The nanobody covers a surface of a YcfA family protein from Cyanophyceae made up of β-strands, their adjoining loops and parts of the nearby helices. All structures and outcomes described here come from computation, not from an assay.

Target sequence: MTKKEKLEKKAKERPQNLTFEEFETLLRQSGWILSRQKGSHRLWCSPNRQLLPIQPRKDGKAKLYQVQQFLNYQEEEKQCL

Starting nanobody: QVQLQESGGGLVMTGGSLRLSCAVSGRTSSVEAVAWFRQAPGKEREFVSGMLWSDGSTYSADSVKDRFTISRDKTKNTVYLQMNSLKPEDTAVYYCAAVALEYDSSRGGWQLYFYWGQGTQVTVSS

Here is the predicted structure of the unmutated complex.
Amino acid sequence: MTKKEKLEKKAKERPQNLTFEEFETLLRQSGWILSRQKGSHRLWCSPNRQLLPIQPRKDGKAKLYQVQQFLNYQEEEKQCL
Amino acid sequence: QVQLQESGGGLVMTGGSLRLSCAVSGRTSSVEAVAWFRQAPGKEREFVSGMLWSDGSTYSADSVKDRFTISRDKTKNTVYLQMNSLKPEDTAVYYCAAVALEYDSSRGGWQLYFYWGQGTQVTVSS
């Protein structure tokens, strides 16, 4: 199982355990590019021009609603293929 | 709009080095970020290394972070990927990509555009 596949499974099944660093790794491996950064706020852009602003929780985990937004975007991109 | 052209690919022996270039032209002041991706035959395209244009910060995939370095020449609007200690598994077509923020007067707002280059082949032989 690739690192991307591992992280996608974690994001879908146990998103509360996904760290912010793991979330950003998943974004990179999914073809997204970090386009802007200001403090802890980071704006990611997909090849299909979807935008996802994210920031970590205080405990260093990913925010669940941002992970779900990412998963929704990835599902939309599959349907357009 | 932004145009990207990669160069510097070729055949190299295991352990060797190559430097890829990505010439960025057009509305270069609108570029927010540049990144390198690669795609080996029969595999999905994967992220290699990227750079934020505003502060020059960089990030790389774990598999290459100790061997590949992304850099730029701001005066030439060119991004480089220095690839050292090359391995056969680095064999792929390497693509430059950019994200640019451009004003669209017909919509009255800023829009993000994602641009790709044509790719350059890197082959690492044993």

Residues are numbered sequentially along each chain, not by an antibody scheme. In the starting model, the binder's CDR1 and CDR2 lie along the target strand from I33 to Q37, CDR3 reaches target C45, S46, P47 and L51, and framework residues meet the helices. Mutations are always in the binder. Each mutant is made from and compared with the reference, the best design up to that point.

Y59I reduces predicted binding. In CDR2, Y59 packs against target R28 and L34, whereas the mutant has no reliably placed complex. A short, branched isoleucine probably cannot replace the reach and flat face of the ring.

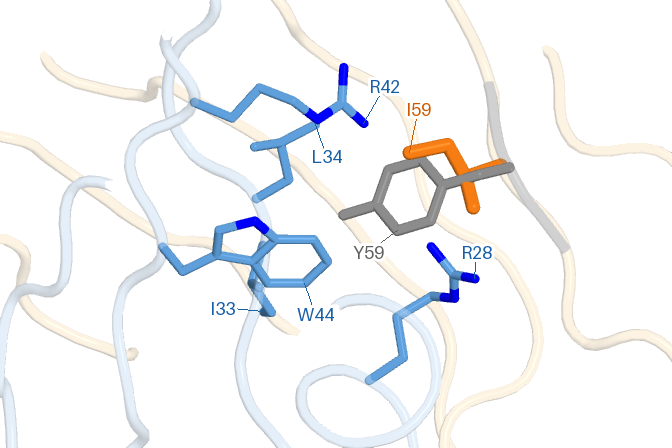
Y59I overlaid on the reference pose near target R28, L34 and W44, with the old side chain gray, the new one orange and target residues blue. Dashes in these pictures mark polar contacts in a single prediction; the text counts only contacts that most of the models share.

With L52S+D55E, also in CDR2, the modelled interaction gets weaker. L52 lies across target L34, S35, R36 and Q37, while D55 only grazes Q37. The mutant's pose is uncertain. Losing the leucine's nonpolar surface is a plausible cause, but its effect cannot be separated from that of the longer acid.

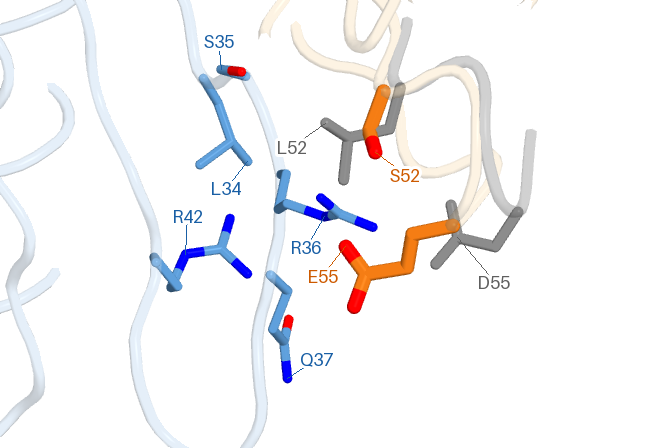
L52S+D55E beside target L34, S35, R36 and Q37.

V99Y in CDR3 lowers predicted binding. The valine sits against target I33, S35 and C45, and no dependable pose emerges with tyrosine. The site may have too little room for a larger side chain.

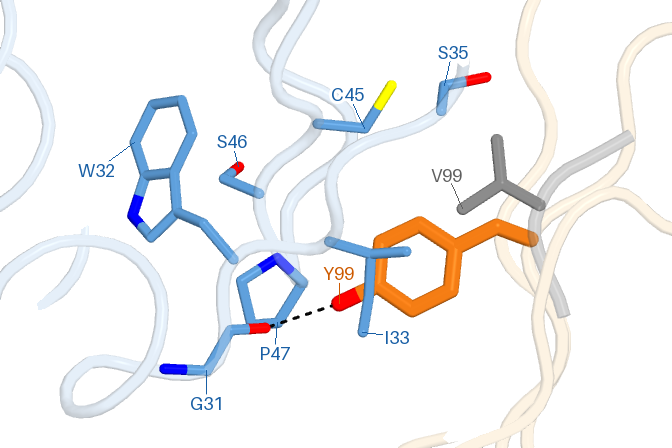
V99Y with target I33, S35 and C45.

F114I weakens the modelled interaction. This CDR3 phenylalanine rests on target I33, S46 and P47, and the mutant cannot be placed with confidence. Isoleucine is still hydrophobic, which suggests that the ring's size and shape matter.

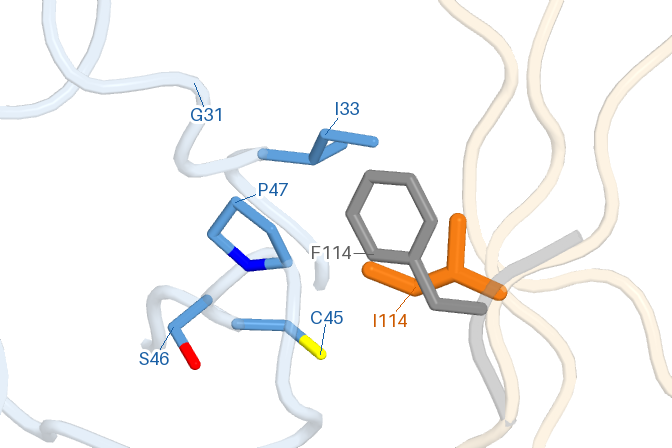
F114I near target I33, S46 and P47.

For F114V, predicted binding is also reduced. The binding mode is again unresolved, and the smaller valine is presumably unable to span target I33 and P47 as the ring does.

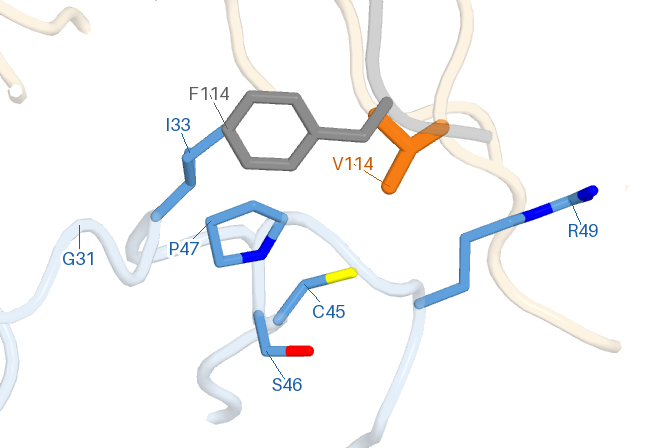
F114V with target I33, S46, P47 and R49.

F114N gives a weaker modelled interaction, with no well-defined complex. A small polar amide is probably a poor substitute for a phenyl ring against the target's isoleucine and proline. The starting design remains the reference.

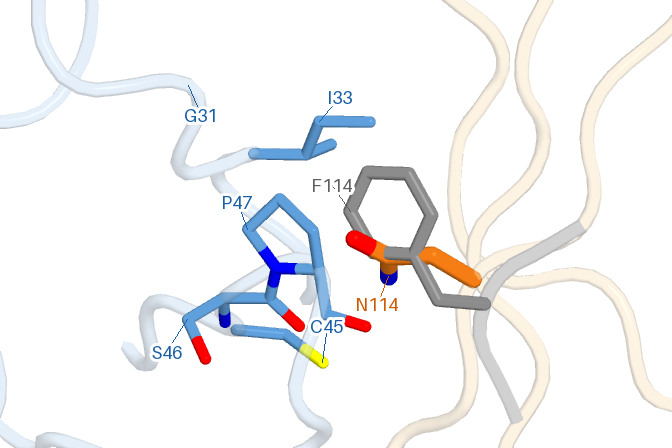
F114N overlaid on the reference pose beside target I33, S46 and P47.

E32D in CDR1 improves predicted binding. The glutamate packs on target S35 and forms a salt bridge with R36. Aspartate keeps both contacts and also packs against R36, so the shorter acid may hold the charge pair more snugly. This mutant becomes the reference.

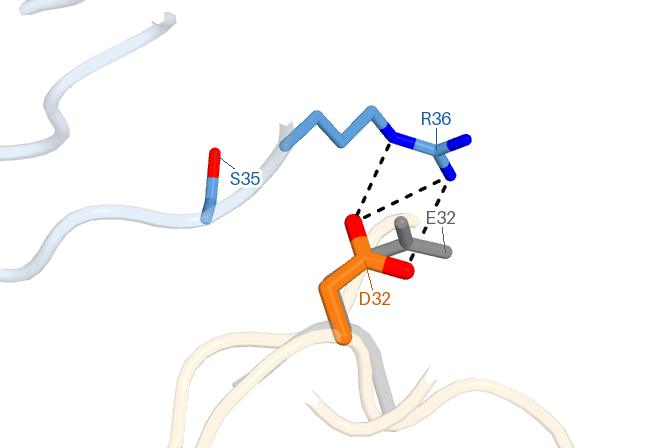
E32D next to target S35 and R36.

With L52I, the modelled interaction gets stronger. In the current reference, L52 touches target L34, S35 and Q37, and isoleucine extends this to R36. Nearby, binder A33 gains contact with target S35, while binder D32 loses its packing on S35 and R36. Branching closer to the backbone seems to suit this stretch of strand. L52I is carried forward with E32D.

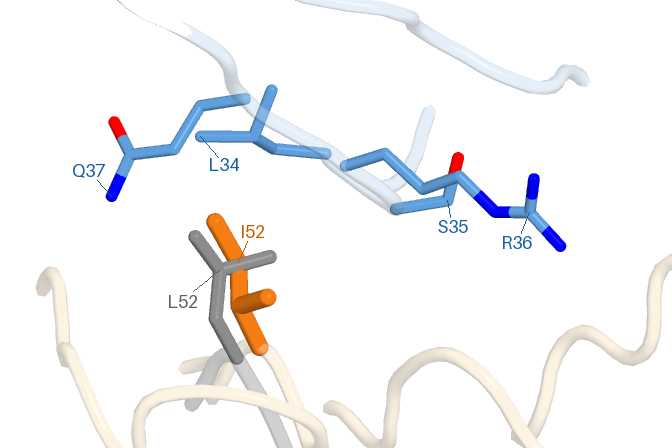
L52I along target L34, S35, R36 and Q37.

A35P sharply reduces predicted binding. Binder A35, in CDR1, packs on target I33, and the proline mutant has no trustworthy pose. Proline lacks a backbone NH and restricts backbone geometry, so it may distort the nanobody strand that presents this contact.

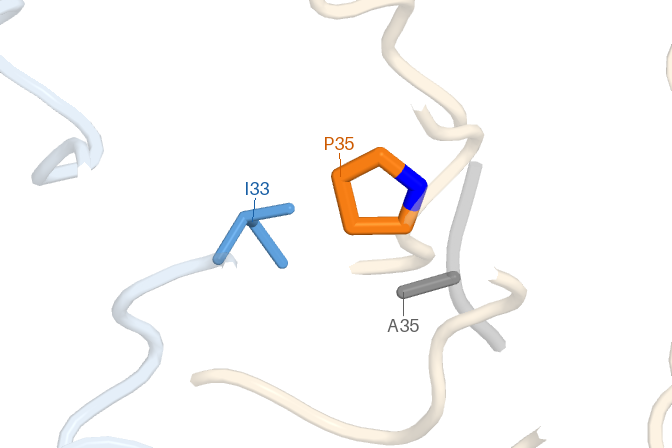
A35P beside target I33.

L112F in CDR3 makes the modelled interaction weaker. Leucine contacts target C45, R49 and L51. Phenylalanine keeps C45 and L51 but exchanges R49 for L43, and binder D32 regains packing on target R36. These contacts do not clearly explain the decline, although the rigid ring may fit less well.

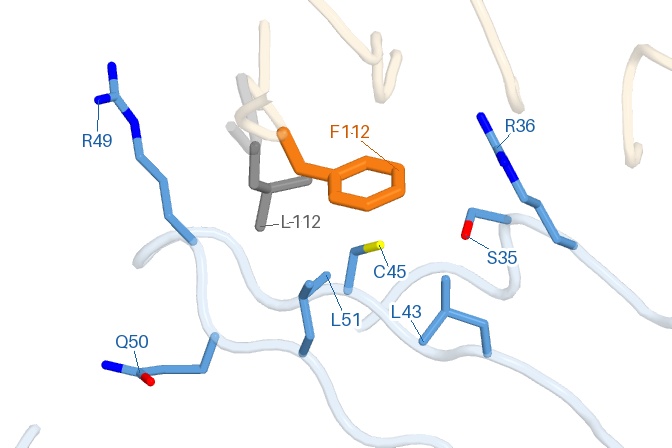
L112F among target L43, C45, R49 and L51.

After D32W, predicted binding falls steeply. The aspartate's salt bridge to target R36 cannot be made by tryptophan, and the mutant's placement is uncertain. Since glutamate and aspartate both form that bridge, the likely cause is the lost charge, perhaps compounded by bulk.

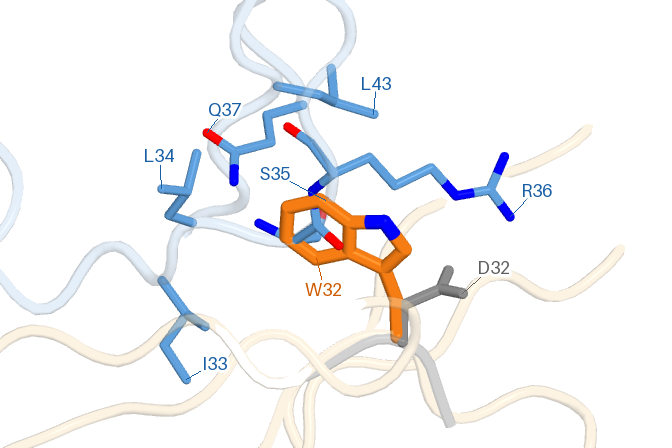
D32W overlaid on the reference pose near target S35, R36 and Q37.

Y113D strengthens the modelled interaction. The CDR3 tyrosine has no consistent contact with the target, whereas aspartate forms a salt bridge with target R49. The gain probably comes from giving this arginine a partner without sacrificing an existing contact. The reference now carries E32D+L52I+Y113D.

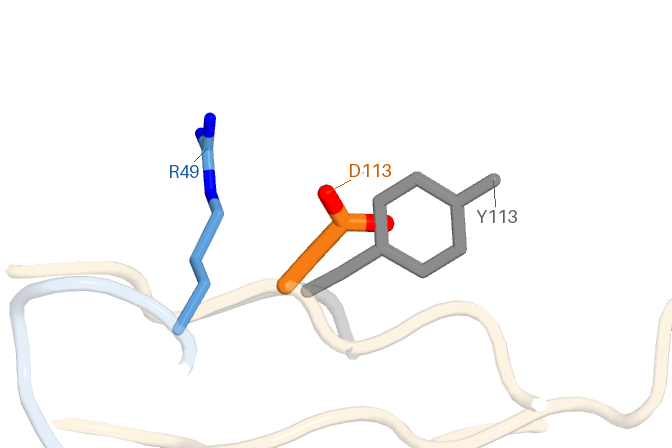
Y113D with target R49.

Predicted binding is reduced by V99I. Valine and isoleucine both pack on target I33 and C45, so the contacts offer no explanation. Together with the tyrosine mutant, the result suggests a tight site where even one extra carbon is unhelpful.

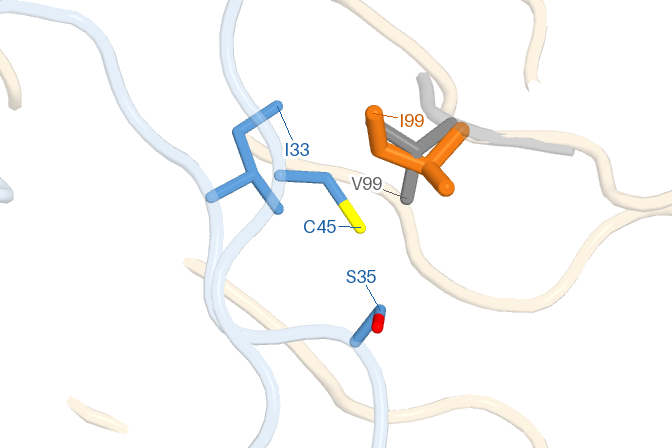
V99I near target I33, S35 and C45.

A33G+Q111K improves predicted binding. In CDR1, binder A33 packs on target S35, while glycine only brushes target I33, L34 and S35. CDR3 position 111 makes no lasting target contact as either glutamine or lysine. Elsewhere, binder Y59 gains packing on target W44. Removing the methyl group may let the binder settle closer to the strand, but neither mutation is tested alone, so neither can be credited. Both enter the reference.

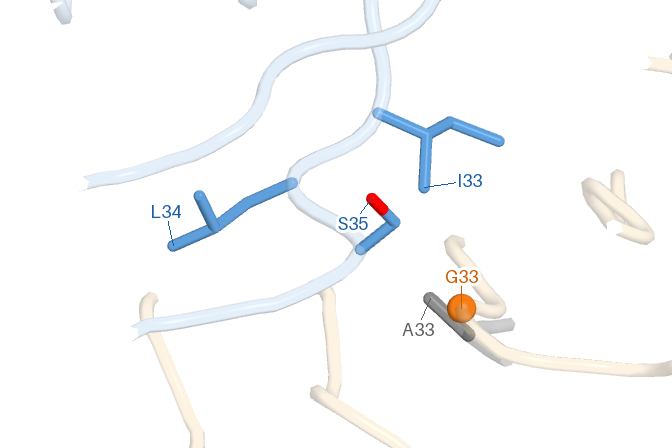
A33G beside target I33, L34 and S35.

With I52W+Y59S, the modelled interaction gets much weaker. I52 covers target L34 through Q37. Y59 packs on target R28, L34 and W44 and hydrogen-bonds to the L34 backbone. No convincing complex is found for the mutant. Tryptophan may crowd the strand, and serine lacks the tyrosine's ring and reach, but their shares of the loss are unknown.

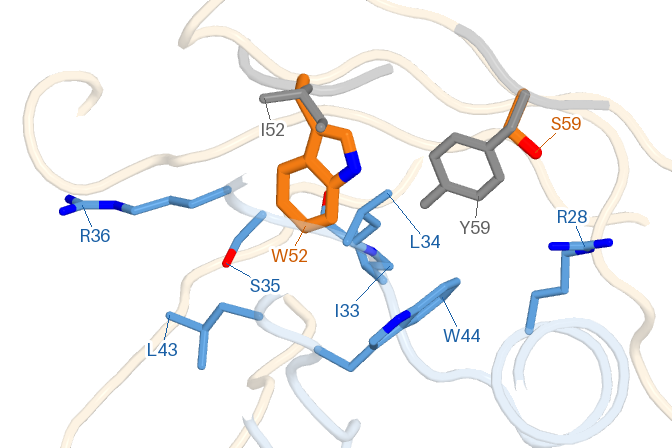
I52W+Y59S overlaid on the reference pose with target R28, L34, S35, R36 and W44.

F114W greatly reduces predicted binding. Tryptophan retains the phenylalanine's contacts with target I33, S46 and P47, adds R49 and hydrogen-bonds to the S46 backbone. Binder F37 also gains target P47, and binder W110 gains target L43. In the framework, however, E44 loses its salt bridge to target K4, along with its like-charge approach to target E5, and F47 loses a backbone hydrogen bond to target Q29. The larger ring may shift the binder away from the helices, at a cost that outweighs the local gains.

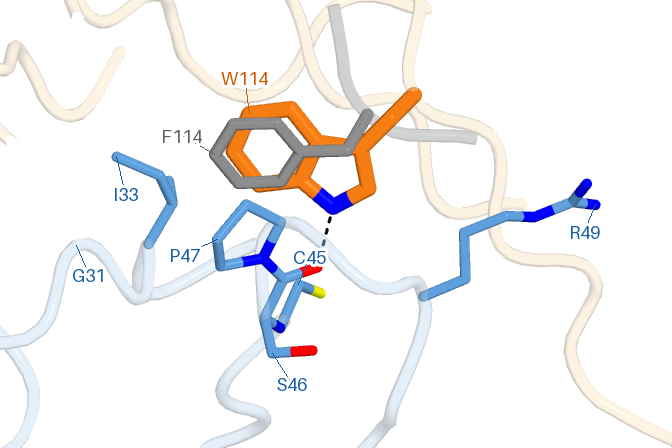
F114W with target I33, S46, P47 and R49.

F114I, made this time on the current reference, leaves the modelled interaction far weaker. Of the ring's target partners I33, S46 and P47, isoleucine keeps only P47. The backbone hydrogen bond from binder F47 to target Q29 disappears, as does the packing of binder L112 on target Q50. Every replacement tried at 114 fares worse, suggesting that phenylalanine both fills the site and helps seat the rest of the binder.

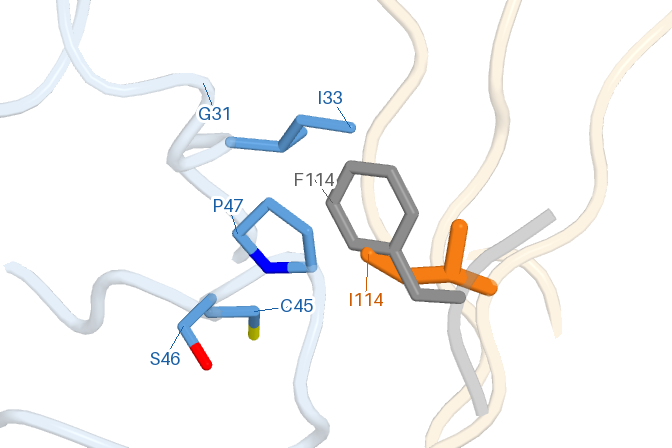
F114I near target I33, C45, S46 and P47.

G33D causes a large drop in predicted binding. Binder G33 lies in faint contact with target I33, L34 and S35, and the aspartate mutant has no reliable pose. There is probably little space here for a side chain, and a buried charge would add to the cost.

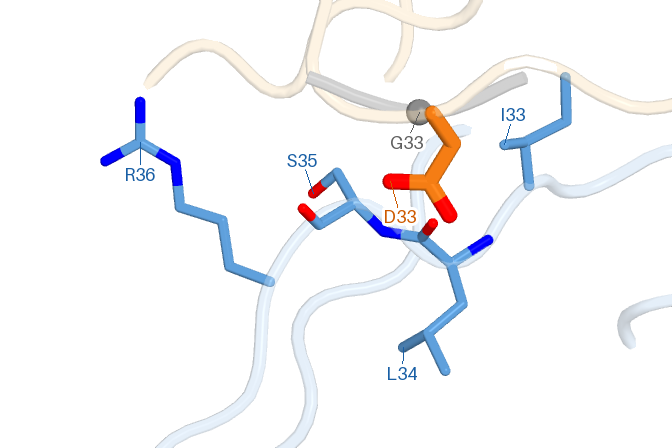
G33D overlaid on the reference pose against target I33, L34, S35 and R36.

With G33L, predicted binding is likewise much reduced. Glycine's light contact with the strand again gives way to an unresolved complex. Because a nonpolar and an acidic residue both fare badly, size is the simplest common explanation. Neither mutation is retained.

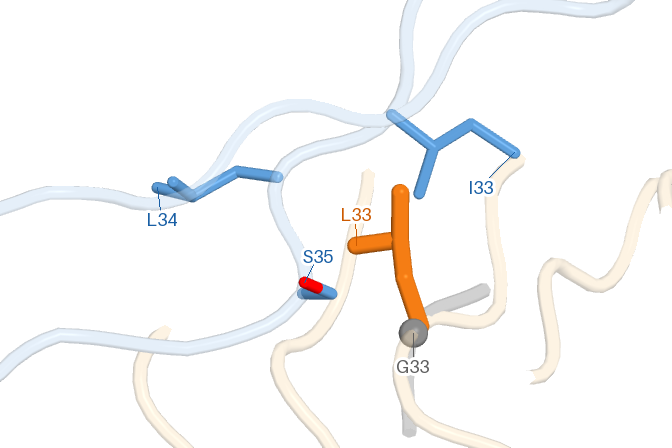
G33L overlaid on the reference pose against target I33, L34 and S35.

The best design overall is E32D+A33G+L52I+Q111K+Y113D. Its interface is confidently modelled, and its predicted binding is far stronger than that of the starting nanobody.

Final nanobody: QVQLQESGGGLVMTGGSLRLSCAVSGRTSSVDGVAWFRQAPGKEREFVSGMIWSDGSTYSADSVKDRFTISRDKTKNTVYLQMNSLKPEDTAVYYCAAVALEYDSSRGGWKLDFYWGQGTQVTVSS

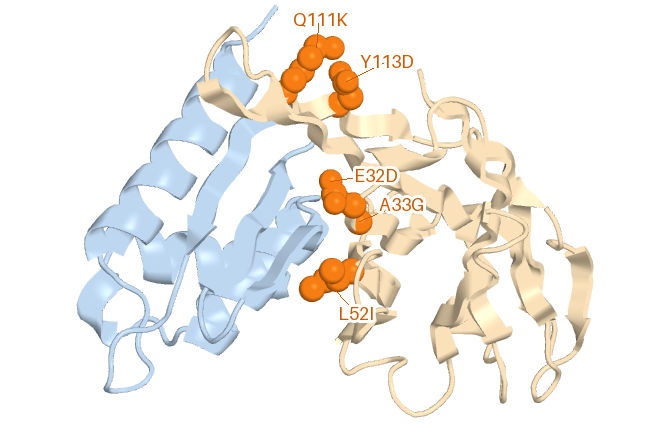
The whole final complex, with the target pale blue, the binder pale orange and side chains that differ from the start as orange spheres.

On this target, the predictions favor closely fitted packing around I33, L34, C45 and P47, flanked by acidic partners for R36 and R49. The nonpolar contacts are best supplied by binder A35 and V99 against target I33, F114 across target I33, S46 and P47, and L112 against target C45 and L51. Along the target strand from L34 to Q37, isoleucine is preferred at binder position 52, and tyrosine at 59 provides both a ring for target R28 and W44 and a hydrogen bond to the L34 backbone. Aspartates at binder positions 32 and 113 pair with the two arginines, and position 33 should stay very small.

The final model also includes contacts that are not probed individually. Binder F37 packs on target G31 and I33, binder F47 on target R28 and Q29, and binder L101 and W110 on target R36. Binder E44 pairs with target K4, and binder D55 and S57 hydrogen-bond to target Q37.

The predictions disfavor added bulk at binder positions 33, 99 and 112, proline at 35, a large neutral residue in place of the acid at 32, and smaller substitutes for Y59. At 114, both smaller and larger side chains weaken the modelled interaction, even when they add local contacts.